User: The target is a DUF222 domain-containing protein from Nocardioides.

Target sequence: MSTPISEGRGDLVQDLREWARGLYALEAAVELLIRFNHGRLLHGSWIEHDHEAAHHWFSADMVPTDGGQLSGGERRVLDIAASLAEPSLAKVGLGDLVTGLDHDALDLVLAAIAHAGGSHEHSRPVFGLDGTYAGTRELPALHDWPTGRIEHVNHMTTENTTHGNTTEKGTK

Starting minibinder: MTPEEIFEEIKDLSPEVQSEVLRQIKRRSGGDPDVMILLQGAARLLKKEFPKPAGVIDINASGDGDVSEEDEKKVRETLDRILQ

Folding the sequences together gives this model.
Amino acid sequence: MSTPISEGRGDLVQDLREWARGLYALEAAVELLIRFNHGRLLHGSWIEHDHEAAHHWFSADMVPTDGGQLSGGERRVLDIAASLAEPSLAKVGLGDLVTGLDHDALDLVLAAIAHAGGSHEHSRPVFGLDGTYAGTRELPALHDWPTGRIEHVNHMTTENTTHGNTTEKGTK
Amino acid sequence: MTPEEIFEEIKDLSPEVQSEVLRQIKRRSGGDPDVMILLQGAARLLKKEFPKPAGVIDINASGDGDVSEEDEKKVRETLDRILQ
Repeated sequence: MSTPISEGRGDLVQDLREWARGLYALEAAVELLIRFNHGRLLHGSWIEHDHEAAHHWFSADMVPTDGGQLSGGERRVLDIAASLAEPSLAKVGLGDLVTGLDHDALDLVLAAIAHAGGSHEHSRPVFGLDGTYAGTRELPALHDWPTGRIEHVNHMTTENTTHGNTTEKGTK
Repeated sequence: MTPEEIFEEIKDLSPEVQSEVLRQIKRRSGGDPDVMILLQGAARLLKKEFPKPAGVIDINASGDGDVSEEDEKKVRETLDRILQ
């Protein structure tokens, strides 16, 4: 049974997230592909599909070595995602990759790096004044995933009146 | 020990057993960063070889042991081989 294109996109995003789940660097790579440019990079040959399993995944070794039809920013984000997903196969110079990123792409890449490093689950041991181990303290995440959405004025304007730190980004 | 050596020891086990083996190695190491690199490498190899959704490999989930008693035996036997 074929899936309509719109439902296929939803299935694609869900499949990628399920495939990556449990490995922070892989989760970060998939989130980059999903979030960058409204999923523009999800249309490439590096997104593999097993028709029998009806599932999708990101294959870093299918990322072409020449740029093809990608813009410089698209190519850089794709190469960063490939480096996160398969570090042994990707040959990327980090300085070359980040230098060409615009503000929004860099924001996403910083979130991807923080996630890949597990910054949302870092902790530090705590010792009492006598040097006795007293447990652990969780550290705050270093960088949240940006939302990238444009909010509609009529529906969302009241959120500014709270002035709270309630951020609606970071939904899974 | 290398990610490939861990992968070879567990590649023929069910995804549930694979995940539990990796999670227990993580727990015994106390989350040692060098061990985490090894586990992530092994899990990457598993996801590359078995990309099907029924084979979710999750080393970060709470490891309270939702595996069956049969699978717990396989986990113990596999850990004994890997850690010895």

Advisor: Every structure and binding outcome here comes from computation, with no experimental measurement behind it.

User: The first variant combines R44H, D58A and N60D. On the target, helical R44 hydrogen-bonds to the A85 backbone and rests on P87, while in the binder's loop D58 touches G22 and N60 hydrogen-bonds to G22 and Y24. What happens?

Advisor: The variant is expected to be a weaker binder, so the starting design stays. It has no reliable pose, and the loss cannot be assigned to any one replacement.

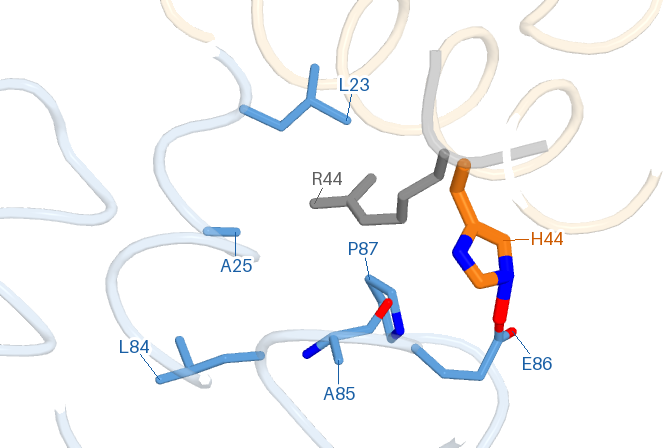
R44H near target A85, E86 and P87, with the old side chain gray, the new one orange and target residues blue. Only one of the repeated predictions is pictured each time, with dashes for its possible hydrogen bonds; the text goes by what most predictions agree on, which may be fewer bonds.

User: What about K47I, N60D and A61Y? Helical K47 hydrogen-bonds to the backbone of target W19 and R21 and touches L23 and L26. A61, beside N60 in the loop, has no stable contact.

Advisor: Together they are predicted to be beneficial, and this becomes the best design so far. I47 lies against target W19. D60 touches L23 and hydrogen-bonds to G22 and Y24, largely through backbone atoms. Y61 contacts G22, Y24, E27 and E121 and hydrogen-bonds to E27. Isoleucine suits a tryptophan surface and tyrosine offers both a ring and a hydroxyl, though their separate effects are unresolved here.

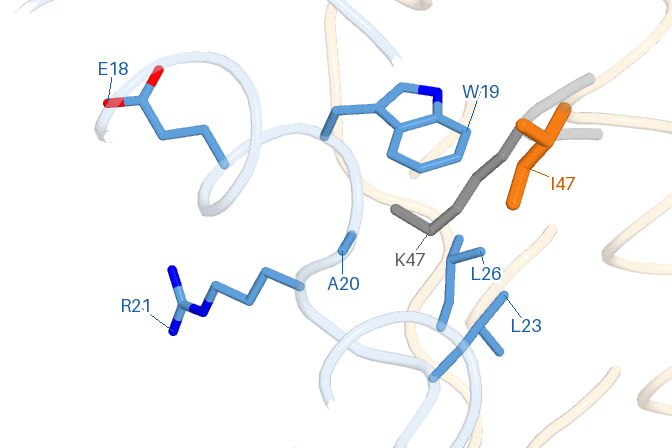
K47I beside target W19, R21, L23 and L26.

User: On that design, how do V56E, D58L and D60F fare? These loop residues touch target R21, G22 and the G22 to Y24 stretch, respectively.

Advisor: The variant is far inferior by the score and is dropped. No dependable pose emerges. Putting bulky hydrophobic groups in place of both aspartates may disturb the loop, but V56E could also contribute.

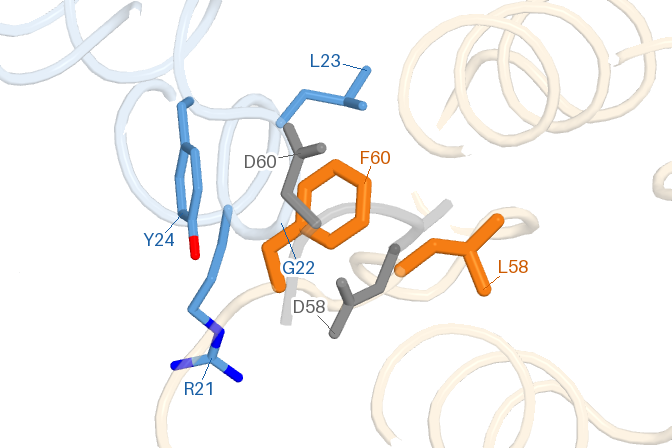
D60F and D58L near target R21, G22, L23 and Y24.

User: R23K alters the binder's second helix, where the arginine has no lasting target contact. Does it matter?

Advisor: It is predicted to be beneficial and is carried forward. K23 makes no steady contact either, so the interface does not explain the gain.

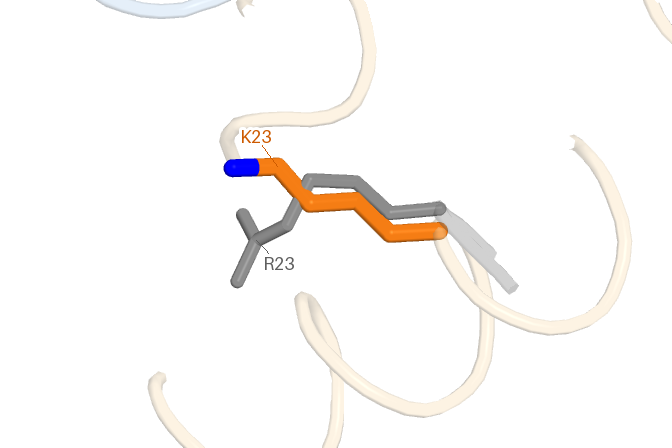
R23K, with no target residue close enough to show.

User: Consider P53F, D60H and Y61N in the loop. P53 rests on target H55, D60 holds G22 to Y24, and Y61 spans G22, Y24, E27 and E121.

Advisor: This is expected to be a weaker binder and is set aside. H60 keeps hydrogen bonds to G22 and Y24, but F53 finds no stable partner and N61 only grazes R21, G22 and E27. Binder A54 now touches target W19, and binder D58 forms a salt bridge with R21. Losing the tyrosine ring is a plausible cause, although it is not isolated.

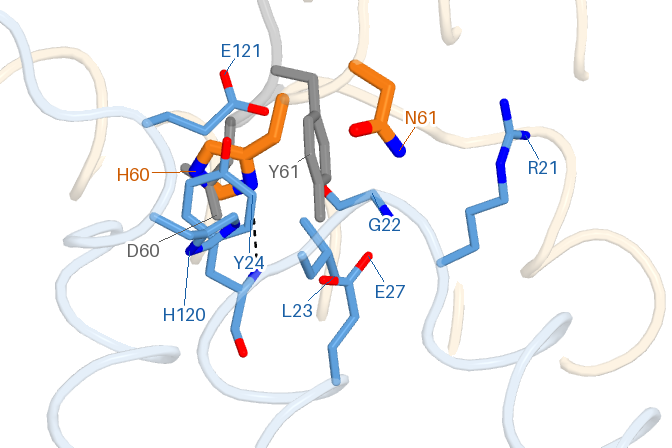
D60H and Y61N among target G22, Y24, E27 and E121.

User: What does P51N do? This loop proline sits against target W57.

Advisor: It is inferior by the score, so proline stays. N51 still touches W57, but a polar amide probably suits the aromatic face less well, and it restrains the loop less.

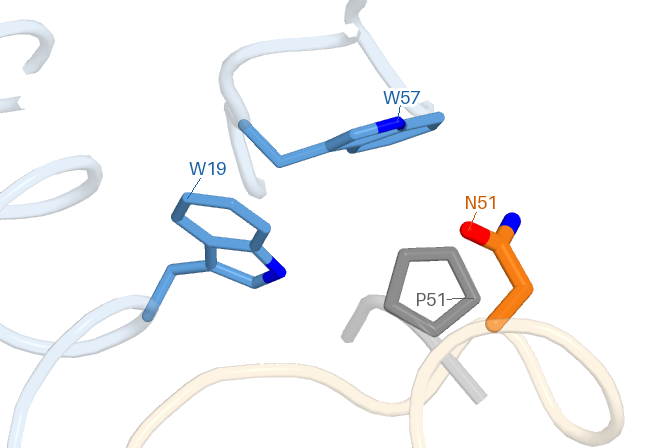
P51N beside target W19 and W57.

User: And D58S, where the aspartate lies against target G22?

Advisor: It is predicted to be strongly deleterious. S58 hardly reaches G22, suggesting that serine is too short to do the aspartate's job.

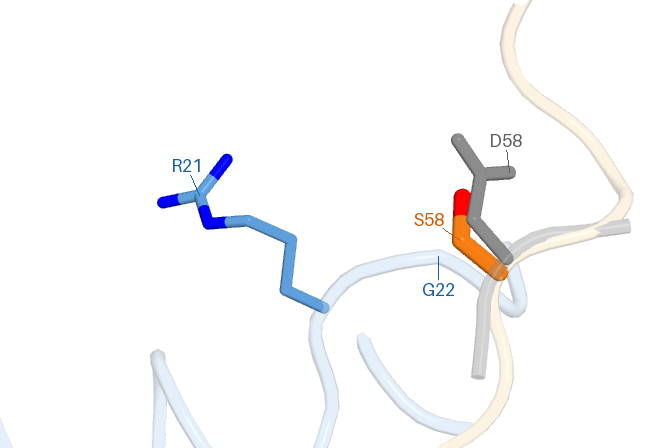
D58S near target R21 and G22.

User: Y61A restores the starting residue in place of the tyrosine that contacts target G22, Y24, E27 and E121. What is the effect?

Advisor: The variant is expected to be a much weaker binder, with no trustworthy pose. This single replacement shows that the current design depends on Y61, presumably for its broad surface and its hydrogen bond to E27.

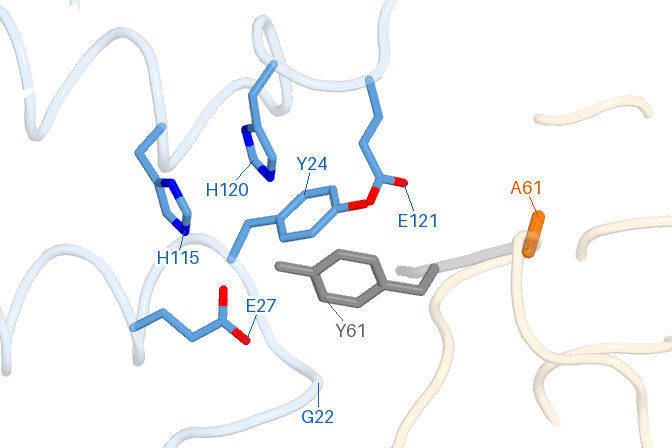
Y61A facing target G22, Y24, E27 and E121.

User: How about D58Y, at the aspartate touching target G22?

Advisor: By the score it is far inferior. Its placement is uncertain, but a large ring may not fit where the binder's loop runs close to the target backbone.

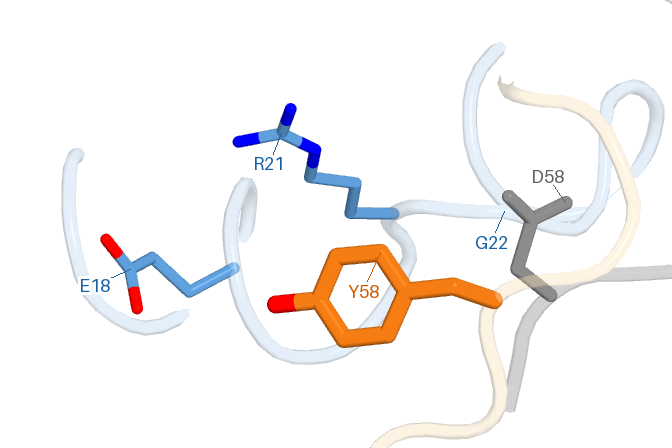
D58Y near target E18, R21 and G22.

User: D58E keeps the charge at that G22 contact and adds a methylene. How does it do?

Advisor: It is predicted to be strongly deleterious. E58 still touches G22 and forms a salt bridge with target R21, while binder R44 bonds to the A85 backbone and binder K52 touches H55. However, binder I59 loses its backbone hydrogen bond to G22. The longer side chain may shift the loop, costing more than the added contacts return.

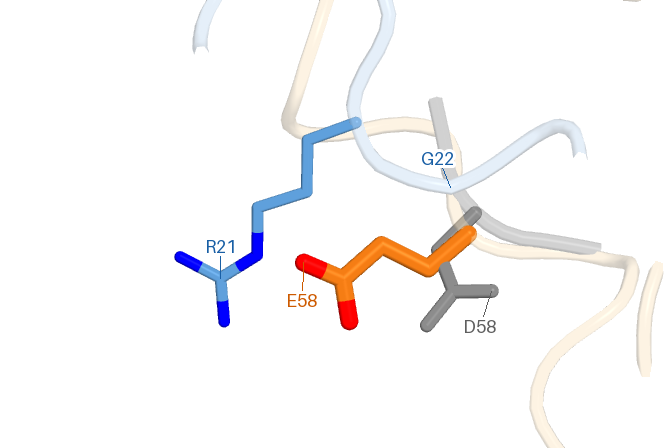
D58E beside target R21 and G22.

User: A43I is in the third helix, where alanine rests on target L23. What follows?

Advisor: A much weaker binder is expected, so alanine remains. No pose is convincing. The helix probably sits too close to L23 to admit a branched side chain.

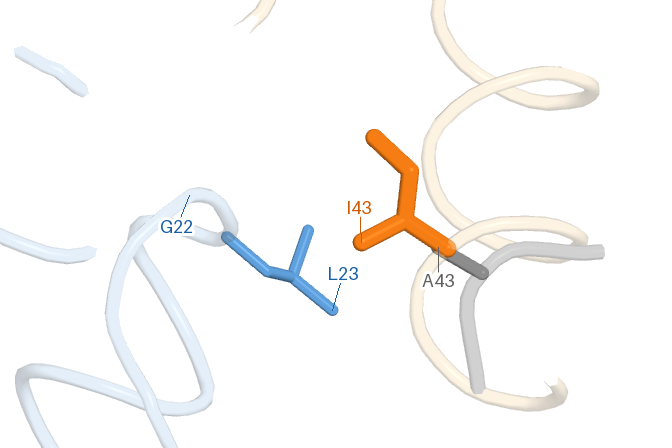
A43I next to target G22 and L23.

User: What about Y61L, at the tyrosine that touches target Y24 and hydrogen-bonds to E27?

Advisor: It is far inferior by the score and yields no reliable pose. Hydrophobic bulk alone seems insufficient. Like alanine and asparagine, leucine lacks the ring and its far-reaching hydroxyl, though these variants do not separate those two features.

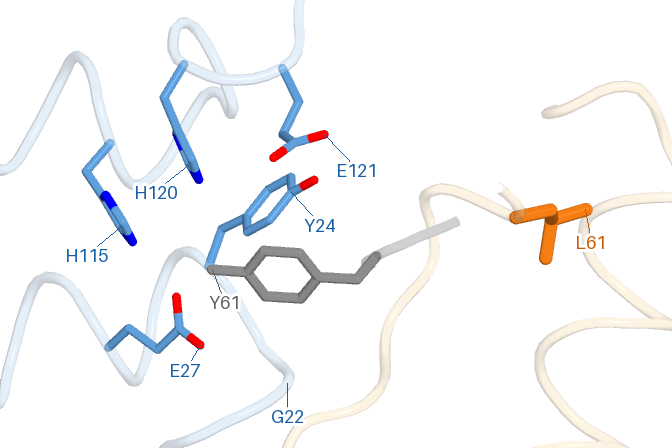
Y61L, laid onto the earlier design's pose, near target G22, Y24, E27 and E121.

User: A54G removes a methyl from a loop residue with no steady target contact. What is the result?

Advisor: It is predicted to be beneficial and joins the best design so far. G54 has no stable contact itself, but binder R44 regains its hydrogen bond to the target A85 backbone. Glycine may let the loop adopt a more comfortable shape.

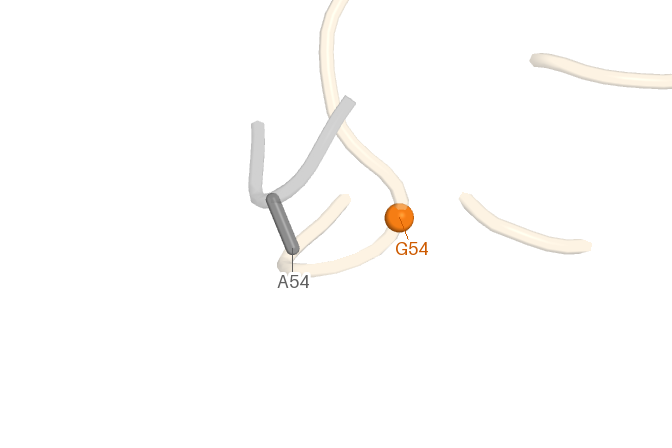
A54G, with no target residue near enough to draw.

User: D58N swaps the carboxylate at the target G22 contact for an amide. How does that compare?

Advisor: It is expected to be a weaker binder, so D58 is kept. N58 still touches G22, but binder V56 loses contact with target R21. The drop is smaller than with serine, tyrosine or glutamate, which suggests that both aspartate's size and its charge matter.

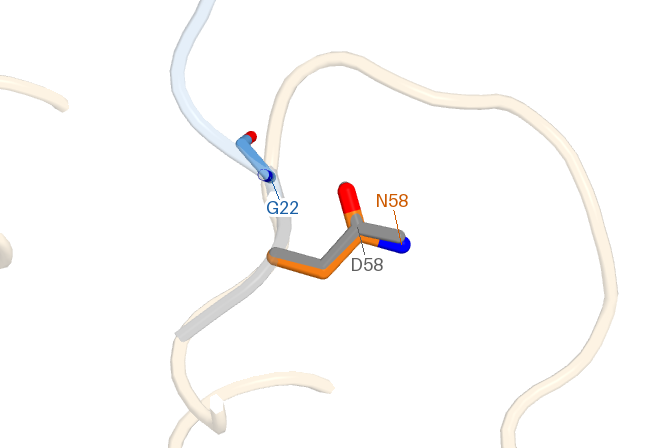
D58N beside target G22.

User: What happens with P53D, at the loop proline resting on target H55?

Advisor: It is far superior by the score and is adopted. D53 has no steady target contact, but the backbones of binder P51 and G55 now hydrogen-bond to target W19. Binder R44 loses its bond to A85, and V56 leaves R21. The loop appears to resettle against W19. Removing proline may not be the whole reason, since the earlier variant containing P53F, which had other replacements and still carried A54, fared worse.

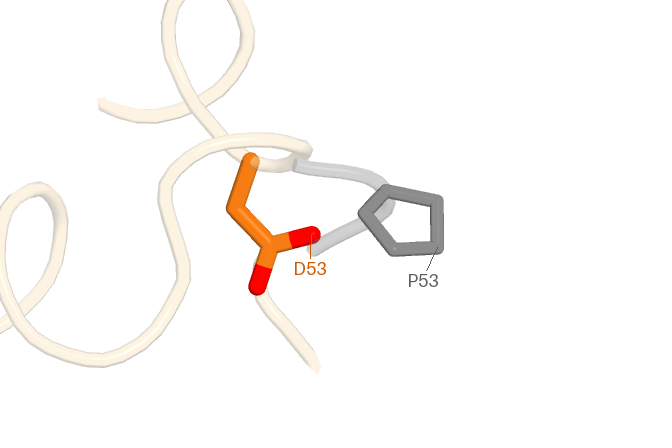
P53D, with the old binder laid onto the new pose and no target residue close enough to show.

User: And P51K? The proline now hydrogen-bonds through its backbone to target W19 as well as touching W57.

Advisor: It is predicted to be strongly deleterious and is not kept. The pose is unreliable, but as with asparagine, losing proline's rigid, nonpolar ring probably loosens this end of the loop.

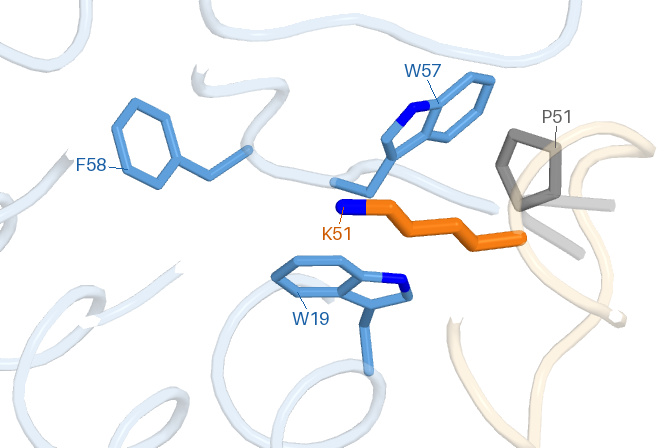
P51K near target W19, W57 and F58.

User: Which design is best overall?

Advisor: The one carrying R23K, K47I, P53D, A54G, N60D and A61Y. It is expected to be a much stronger binder than the start, and its interface is confidently modelled.

Final sequence: MTPEEIFEEIKDLSPEVQSEVLKQIKRRSGGDPDVMILLQGAARLLIKEFPKDGGVIDIDYSGDGDVSEEDEKKVRETLDRILQ

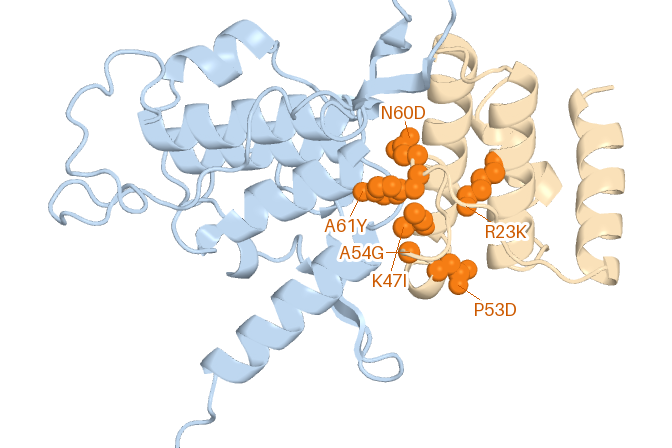
The final complex, with the target pale blue, the binder pale orange and side chains that differ from the start as orange spheres.

User: What does this target want from a binder?

Advisor: The predictions favor a loop that follows the target's backbone closely, with binder G55 hydrogen-bonding to W19, and I59 and D60 to G22. Around these bonds they favor proline at binder position 51 against target W57, aspartate at 58 against G22, and tyrosine at 61 against Y24 and E27. Aspartate at 53 and glycine at 54 seem to help indirectly, through loop shape, while the benefit of lysine at 23 is unexplained.

On the binder's third helix, small A43 fits against target L23 and hydrophobic I47 against W19, while R44 and K48 form salt bridges with target E86 and D61. Support for I47 and D60 comes from combined replacements, and those salt bridges are never tested alone.

The predictions argue against added bulk at binder position 43, flexible polar residues at 51, changes of size or charge at 58, and giving up the tyrosine at 61. They also caution against gaining a salt bridge at the expense of the backbone pairing with target G22.